# Nanobody mutations against a Rhodobacterales aldolase

Target, 2,4-dihydroxyhept-2-ene-1,7-dioic acid aldolase (possibly one domain): MADDLSSTGRFATGQAYRYMVQLCKHFAHKIPAEVEGDTGSIRFDLGTARLTASPAELTCAVSGADAAAVATLQDIIDRHLARFAFREGFANMDWSPAA

Starting nanobody: ELQLVESGGGLVQAGGSLTVSCAASGSISGVDQMGWSRQAPGKERELVAEIFDSGFTNYADTVKGRFTISRDNAKNTLYLQMNSLKPEDTAMYYCAAYIFNLGGLKWSEYWGQGTQVTVSG

In silico complex, binder last:
């Protein structure tokens, strides 16, 4: 918890709120996930994802116990956004180094 | 293994309406994304409409305002209501379903065999 690794991904888009809701609702029937206003949270077994939507950007902060957990969470987010944001040619978020 | 069977295609006059259906072999309440794509002779398959488990939808620009996608989880069926049909809408229409497996961390995708829609006049 206090010693978890974290990485923040950024995706410039005018559809940030829609993608945040899609991510949270997609996972909510499988694992704990919620949307509150312009933020969202998803609690995976491996760690957490916290999303923030602005008019021009979606951010996602993933946290996990080690670098492998963070990498897996990044990959899960990227694979879902690739499907949801296919019209924008999405490949991956701009992820910060895990720290 | 989810199986998808389309039906409801046929011949229709330009300006007319048609509903195509996609019956799933099992529950679709666990299906994360469903959609309709179409392929005209000599052309690549193109996305027509999609619906996500969140309730959001997308439509190709060429069908916006004329086509409506919906799903009925109680009947395990996906629908495409097509209004104001044009000869350019003539194509084989395919149903697709997508499921993300957390255990394997990958998308599985399933396709039907298609149903022909032909718009004359």
């Amino acid at each position: 918890m206090a010693d978890d690794l974290s990485s923040t991904g950024r995706f410039a888009t005018g559809q940030a709120y829609r993608y945040m809701v899609q991510l949270c609702k997609h996972f909510a029937h499988k694992i704990p996930a919620e949307v509150e206003g312009d933020t969202g949270s998803i609690r995976f077994d491996l760690g957490t994802a916290r999303l923030t939507a602005s008019p021009a950007e979606l951010t996602c902060a993933v946290s996990g116990a080690d670098a492998a957990a963070v990498a897996t969470l990044q990959d899960i987010i990227d694979r879902h956004l690739a499907r949801f944001a296919f019209r924008e040619g999405f490949a991956n978020m701009d992820w910060s180094p895990a720290a | 293994e989810l199986q998808l069977v389309e039906s409801g295609g046929g011949l229709v006059q330009a300006g007319g309406s048609l509903t195509v259906s996609c019956a799933a072999s099992g529950s679709i309440s666990g299906v994360d994304q469903m959609g309709w794509s179409r392929q005209a002779p000599g052309k690549e398959r193109e996305l027509v409409a999609e619906i996500f488990d969140s309730g959001f939808t997308n439509y190709a620009d060429t069908v916006k305002g004329r086509f409506t996608i919906s799903r009925d989880n109680a009947k395990n069926t996906l629908y495409l209501q097509m209004n104001s049909l044009k000869p350019e809408d003539t194509a084989m229409y395919y149903c697709a379903a997508y499921i993300f497996n957390l255990g394997g961390l990958k998308w599985s995708e399933y396709w039907g065999q298609g149903t022909q829609v032909t718009v004359s006049g």

The site is mostly helical and rich in basic side chains. It spans target R18 to K30 and target T72 to R87. The binder's CDR1 and CDR2 loops reach both stretches, while CDR3 lies mainly against the second.

Every structure and effect described here comes from computer prediction, not measurement. Numbering is sequential along each chain, not by an antibody scheme. Each mutant is built on and compared with the incumbent, the best design so far. Residues belong to the binder unless marked as the target's.

## F56->Q and F100->Y

Do F56->Q and F100->Y give better affinity than the starting design has?

Result: Yes, predicted affinity is better, and both mutations carry forward. F56 rests against target R18, V21 and Q22. Q56 gives up the valine but hydrogen-bonds to the arginine, plausibly suiting this polar patch. Y100 keeps the backbone hydrogen bond to target K30 and the packing against target H80. L105 loses its backbone bond to target R79. Neither mutation can be credited alone.

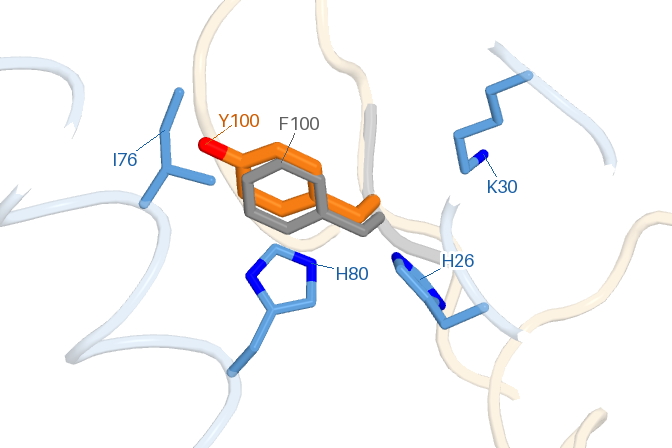
F100->Y, with the old side chain gray, the new one orange, and target H26, K30, I76 and H80 blue. Only one of the repeated predictions is pictured each time, with dashes for its possible hydrogen bonds; the text counts only contacts that most of the models share.

## Y100->Q and E109->Q

Is binding enhanced by Y100->Q with E109->Q?

Result: No, predicted binding is greatly diminished. The mutant cannot be placed reliably on the target. E109 only grazes target R83, so losing the Y100 ring against target H80 is the likelier cause.

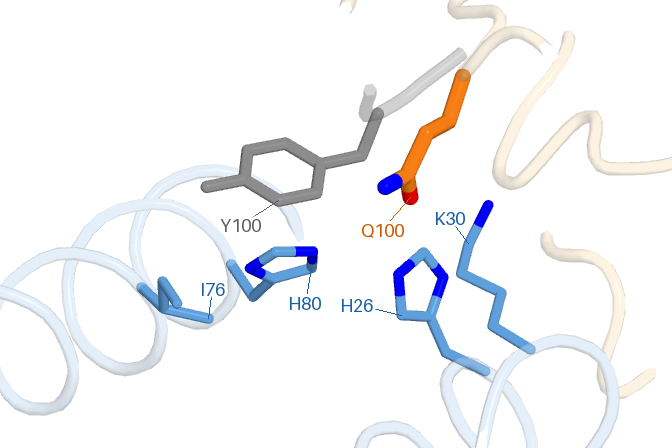
Y100->Q overlaid on the incumbent's pose, with target H26, K30, I76 and H80.

## D53->I and Q56->D

After D53->I and Q56->D, does the nanobody bind more or less avidly?

Result: More avidly, by prediction, and this mutant becomes the incumbent. I53 trades hydrogen bonds to target H26 and H29 for packing against the latter. D56 turns the hydrogen bond with target R18 into a salt bridge, a sensible charge match, though its share of the gain is unknown. Elsewhere, L102 meets target K30 and L105 regains its bond to target R79.

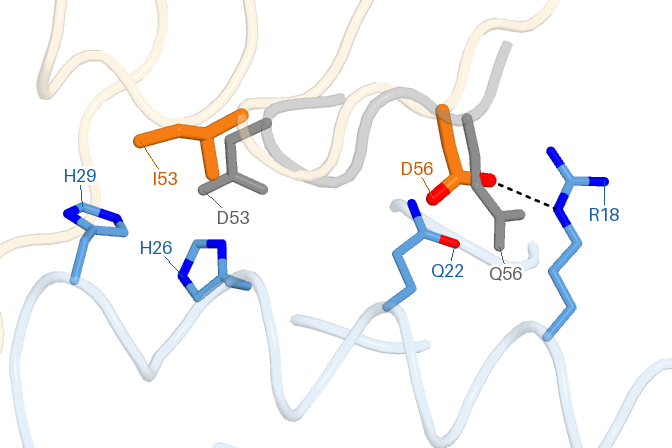
Q56->D and D53->I, with target R18, Q22, H26 and H29.

## D32->S and S54->T

Do D32->S and S54->T leave affinity intact?

Result: No, predicted affinity drops sharply, and the binding mode becomes uncertain. D32 touches target H26, hydrogen-bonds to target H29 and forms a salt bridge with target K30, which serine cannot do. S54 sits against target Q22 and K25, where an extra methyl group might crowd.

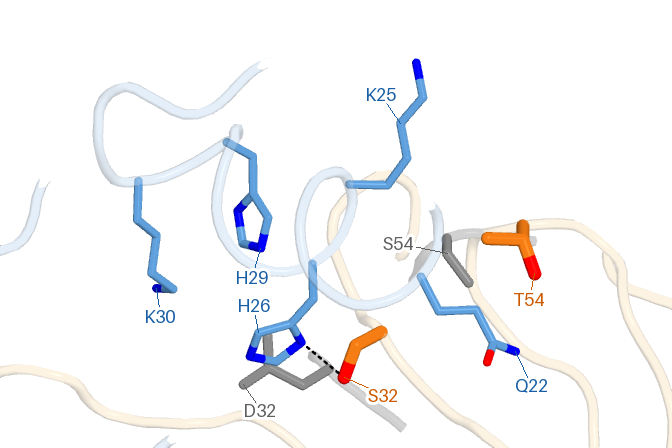
D32->S and S54->T, with target Q22, K25, H26, H29 and K30.

## N101->S

Would you expect N101->S to loosen the binder's hold?

Result: Yes, the modelled hold loosens greatly. Neither residue at this CDR3 position touches the target consistently, but neighbouring Y100 loses its backbone bond to target K30. The effect may be indirect, through loop shape in this particular sequence.

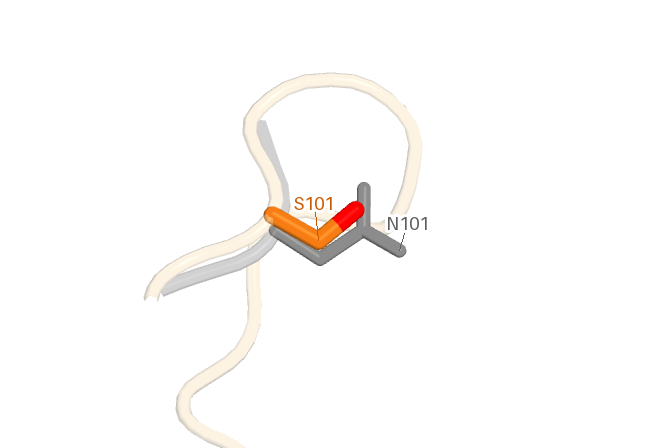
N101->S, with no target residue near enough to draw.

## D32->S

Would you expect D32->S alone to destabilise the complex?

Result: Yes, the complex is predicted to be strongly destabilised, with no dependable pose. This CDR1 mutation is therefore damaging even without S54->T. Short, neutral serine probably cannot replace the carboxylate's links to target H29 and K30.

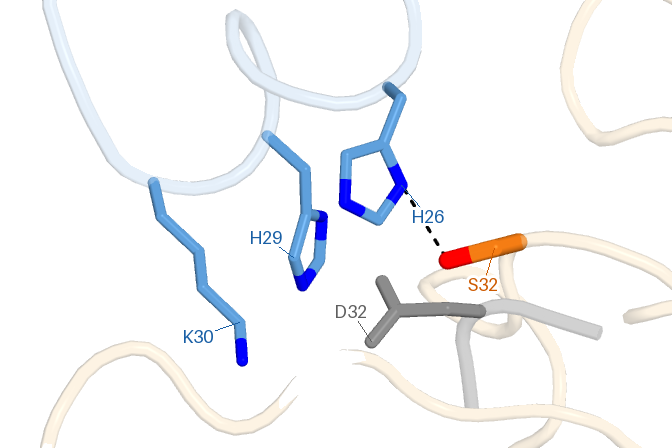
D32->S, with target H26, H29 and K30.

## D56->S and Y100->F

Do D56->S and Y100->F give better affinity than the incumbent has?

Result: No, predicted affinity is far poorer, and the mutant's placement is unclear. Serine removes the charge that pairs with target R18, while phenylalanine keeps a ring for target H80. Since F100 docks in the starting design, suspicion leans toward D56->S.

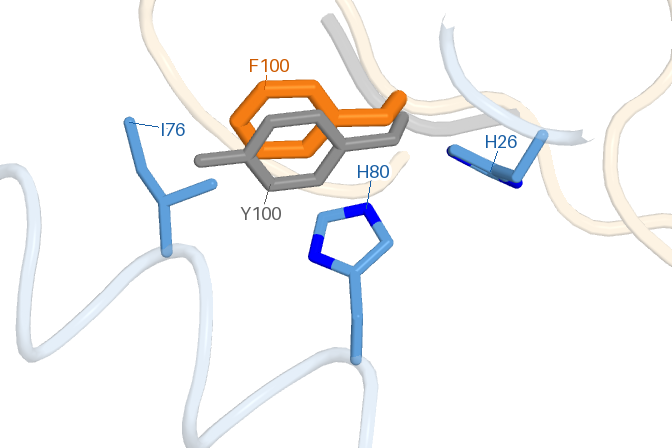
Y100->F overlaid on the incumbent's pose, with target H26, I76 and H80.

## G104->T

Is binding enhanced by G104->T?

Result: Yes, predicted binding is enhanced, and T104 carries forward. The contacts do not explain it: neither residue steadily touches the target, and L105 loses its backbone bond to target R79. Replacing flexible glycine may help settle CDR3.

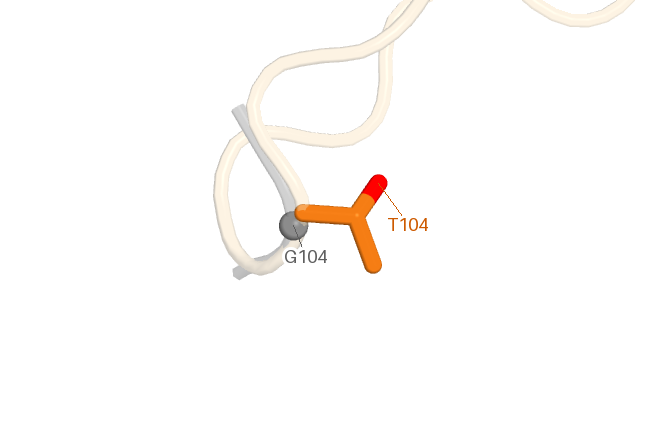
G104->T, with no target residue within drawing range.

## Y100->F and L105->Y

After Y100->F and L105->Y, does the nanobody bind more or less avidly?

Result: Less avidly, the prediction suggests. F100 packs against target F27, I76 and H80 but loses the backbone bond to target K30. Y105 keeps leucine's contacts with target T72 and I76 and adds target L46.

Elsewhere, D32 gains a hydrogen bond to target H26 and F52 reaches target R83, while N58 loses its bond to target R18 and L102 leaves target F44. The added contacts apparently do not repay the losses.

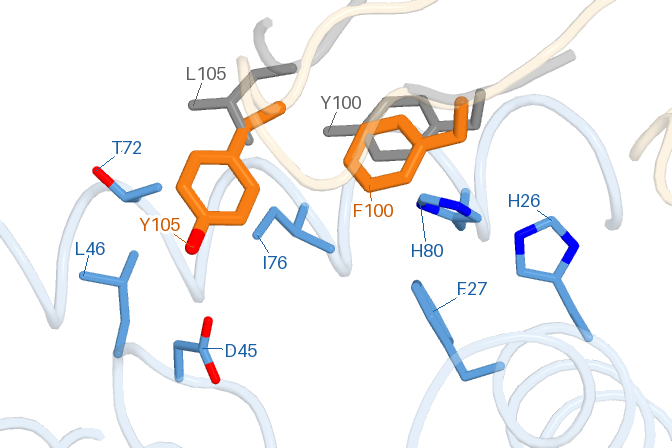
Y100->F and L105->Y, with target residues including F27, L46, T72, I76 and H80.

## D56->Q and Y100->L

Do D56->Q and Y100->L leave affinity intact?

Result: No, computed affinity falls steeply, and no trustworthy pose emerges. Glutamine cannot form the salt bridge with target R18, and leucine offers target H80 no flat ring. Q56 is tolerated in an earlier incumbent, which points toward the leucine, though both may contribute.

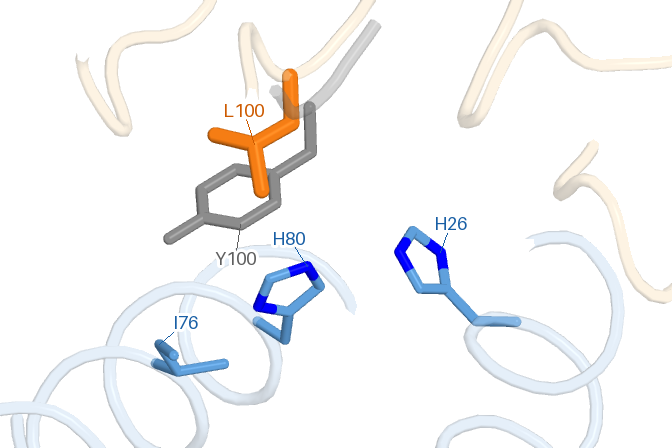
Y100->L overlaid on the incumbent's pose, with target H26, I76 and H80.

## D56->Y and Y59->D

Would you expect D56->Y and Y59->D to loosen the binder's hold?

Result: Yes, the predicted hold is much looser, and the geometry is unresolved. Bulky, neutral tyrosine replaces the acid paired with target R18. Y59 bonds to target R87 through its backbone, which aspartate could also do, but losing the ring might disturb the local fold.

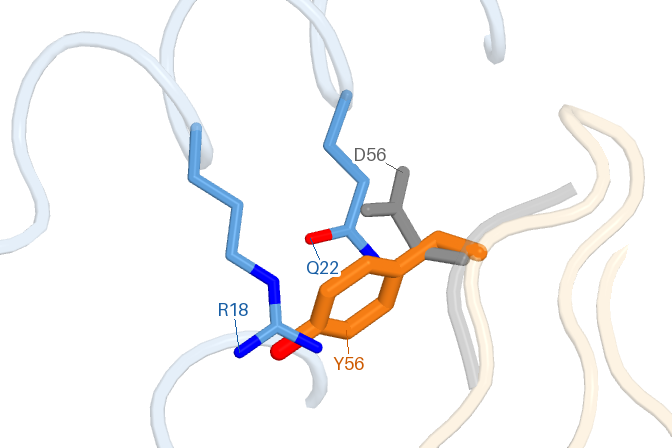
D56->Y overlaid on the incumbent's pose, with target R18 and Q22.

## D32->M

Would you expect D32->M to destabilise the complex?

Result: Yes, the modelled complex is severely destabilised and has no reliable arrangement. Methionine might pack against target H26 as D32 does, but it cannot form the salt bridge with target K30. With small serine and long methionine both failing, negative charge is probably what matters.

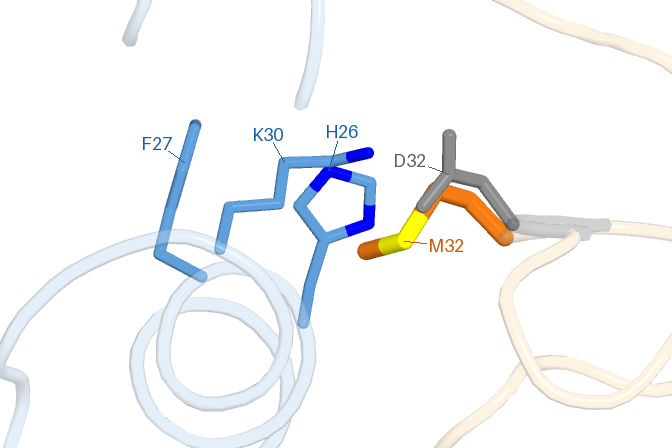
D32->M overlaid on the incumbent's pose, with target H26, F27 and K30.

## I53->T and L105->P

Do I53->T and L105->P give better affinity than the incumbent has?

Result: No, expected affinity is far poorer, with the pose in doubt. Threonine offers target H26 and H29 less nonpolar surface. Proline constrains the CDR3 backbone and removes the leucine lying against target T72 and I76. Either could be responsible.

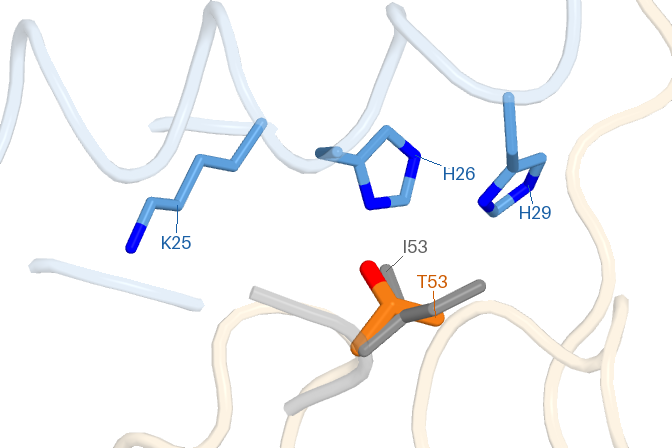
I53->T, with target K25, H26 and H29.

## I53->S and W107->Y

Is binding enhanced by I53->S with W107->Y?

Result: No, computed binding is greatly diminished, and the new contacts cannot be assigned. I53 covers target H26 and H29, while W107 spans target H26, H80 and R83. Shrinking both probably strips packing from the two helical stretches at once.

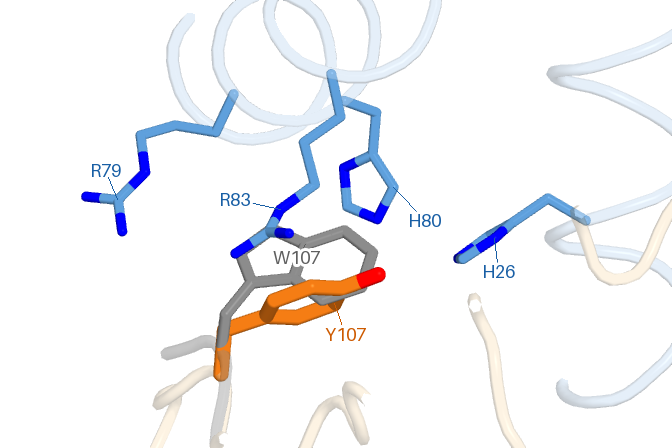
W107->Y overlaid on the incumbent's pose, with target H26, R79, H80 and R83.

## N58->Y and Y100->L

After N58->Y and Y100->L, does the nanobody bind more or less avidly?

Result: Far less avidly, by prediction, and without a convincing pose. The mutant loses the amide that hydrogen-bonds to target R18 and the ring beside target H80. Y100->L again accompanies a large loss, but again has a partner mutation.

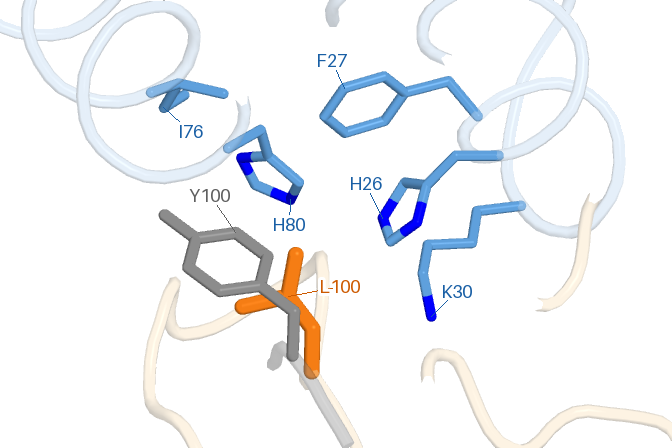
Y100->L overlaid on the incumbent's pose, with target H26, F27, K30, I76 and H80.

## T57->Y and N101->S

Do T57->Y and N101->S leave affinity unchanged?

Result: No, predicted affinity actually increases, and both mutations carry forward. Y57 keeps threonine's backbone bond to target R18, and position 101 still makes no lasting target contact, so the contacts leave the gain unexplained. N101->S is harmful alone in the earlier mutant, yet here Y100 keeps its bond to target K30. Y57, T104 or both may change how serine is accommodated.

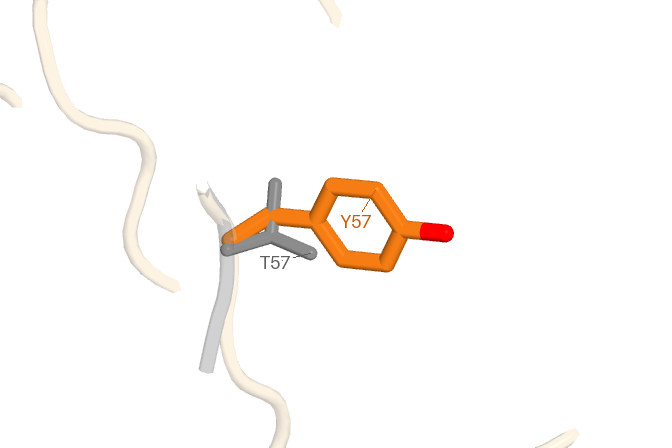
T57->Y, with no target residue close enough to show.

## Y98->D and W107->F

Would you expect Y98->D and W107->F to loosen the binder's hold?

Result: Yes, the predicted hold loosens greatly. D98 replaces tyrosine's packing against target R83 with a salt bridge, while Q33 loses its hydrogen bond to that arginine. F107 still touches target H80 and R83 and adds target R79. The new charge pair apparently cannot compensate for the reduced aromatic surface and lost bond.

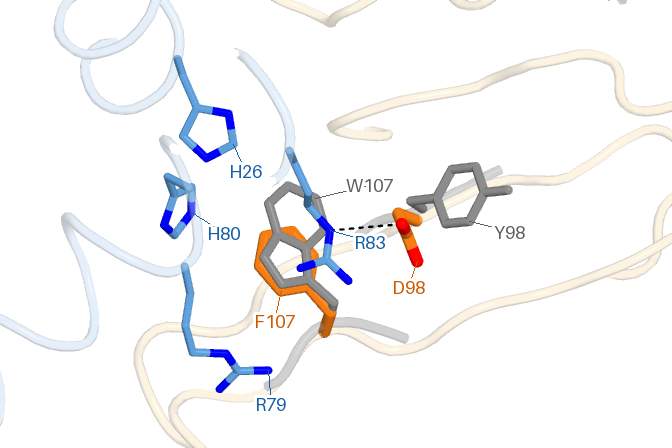
W107->F and Y98->D, with target H26, R79, H80 and R83.

## The best design and what the target wants

The best design is predicted to bind far better than the start, through a confidently modelled interface. It carries D53->I, F56->D, T57->Y, F100->Y, N101->S and G104->T.

Final sequence: ELQLVESGGGLVQAGGSLTVSCAASGSISGVDQMGWSRQAPGKERELVAEIFISGDYNYADTVKGRFTISRDNAKNTLYLQMNSLKPEDTAMYYCAAYIYSLGTLKWSEYWGQGTQVTVSG

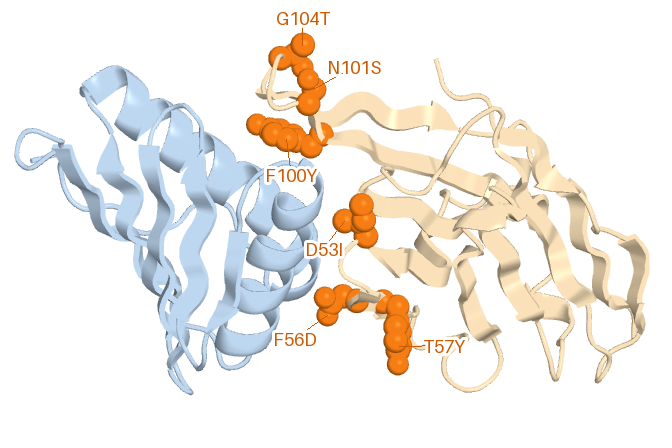
The final complex, with the target pale blue, the binder pale orange and side chains that differ from the start as orange spheres.

The predictions favor two well-placed acids: D32 against target K30, and D56 against target R18. Single mutations support D32, whereas the case for D56 rests on paired ones. N58 and the backbone at 57 also hydrogen-bond to target R18, and Q33 to target R83.

They also favor substantial packing groups: I53 against target H26 and H29, an aromatic ring at 100, preferably tyrosine, against target H80, L105 against target T72 and I76, and Y98 and W107 around target R83. These preferences are inferred from paired mutations. Away from direct contact, threonine is favored over glycine at 104, while serine at 101 depends on the surrounding sequence.

The predictions argue against neutralising either acid, shrinking the packing residues, or losing the backbone bond between position 100 and target K30. Even on this basic surface, an added salt bridge does not guarantee better predicted binding.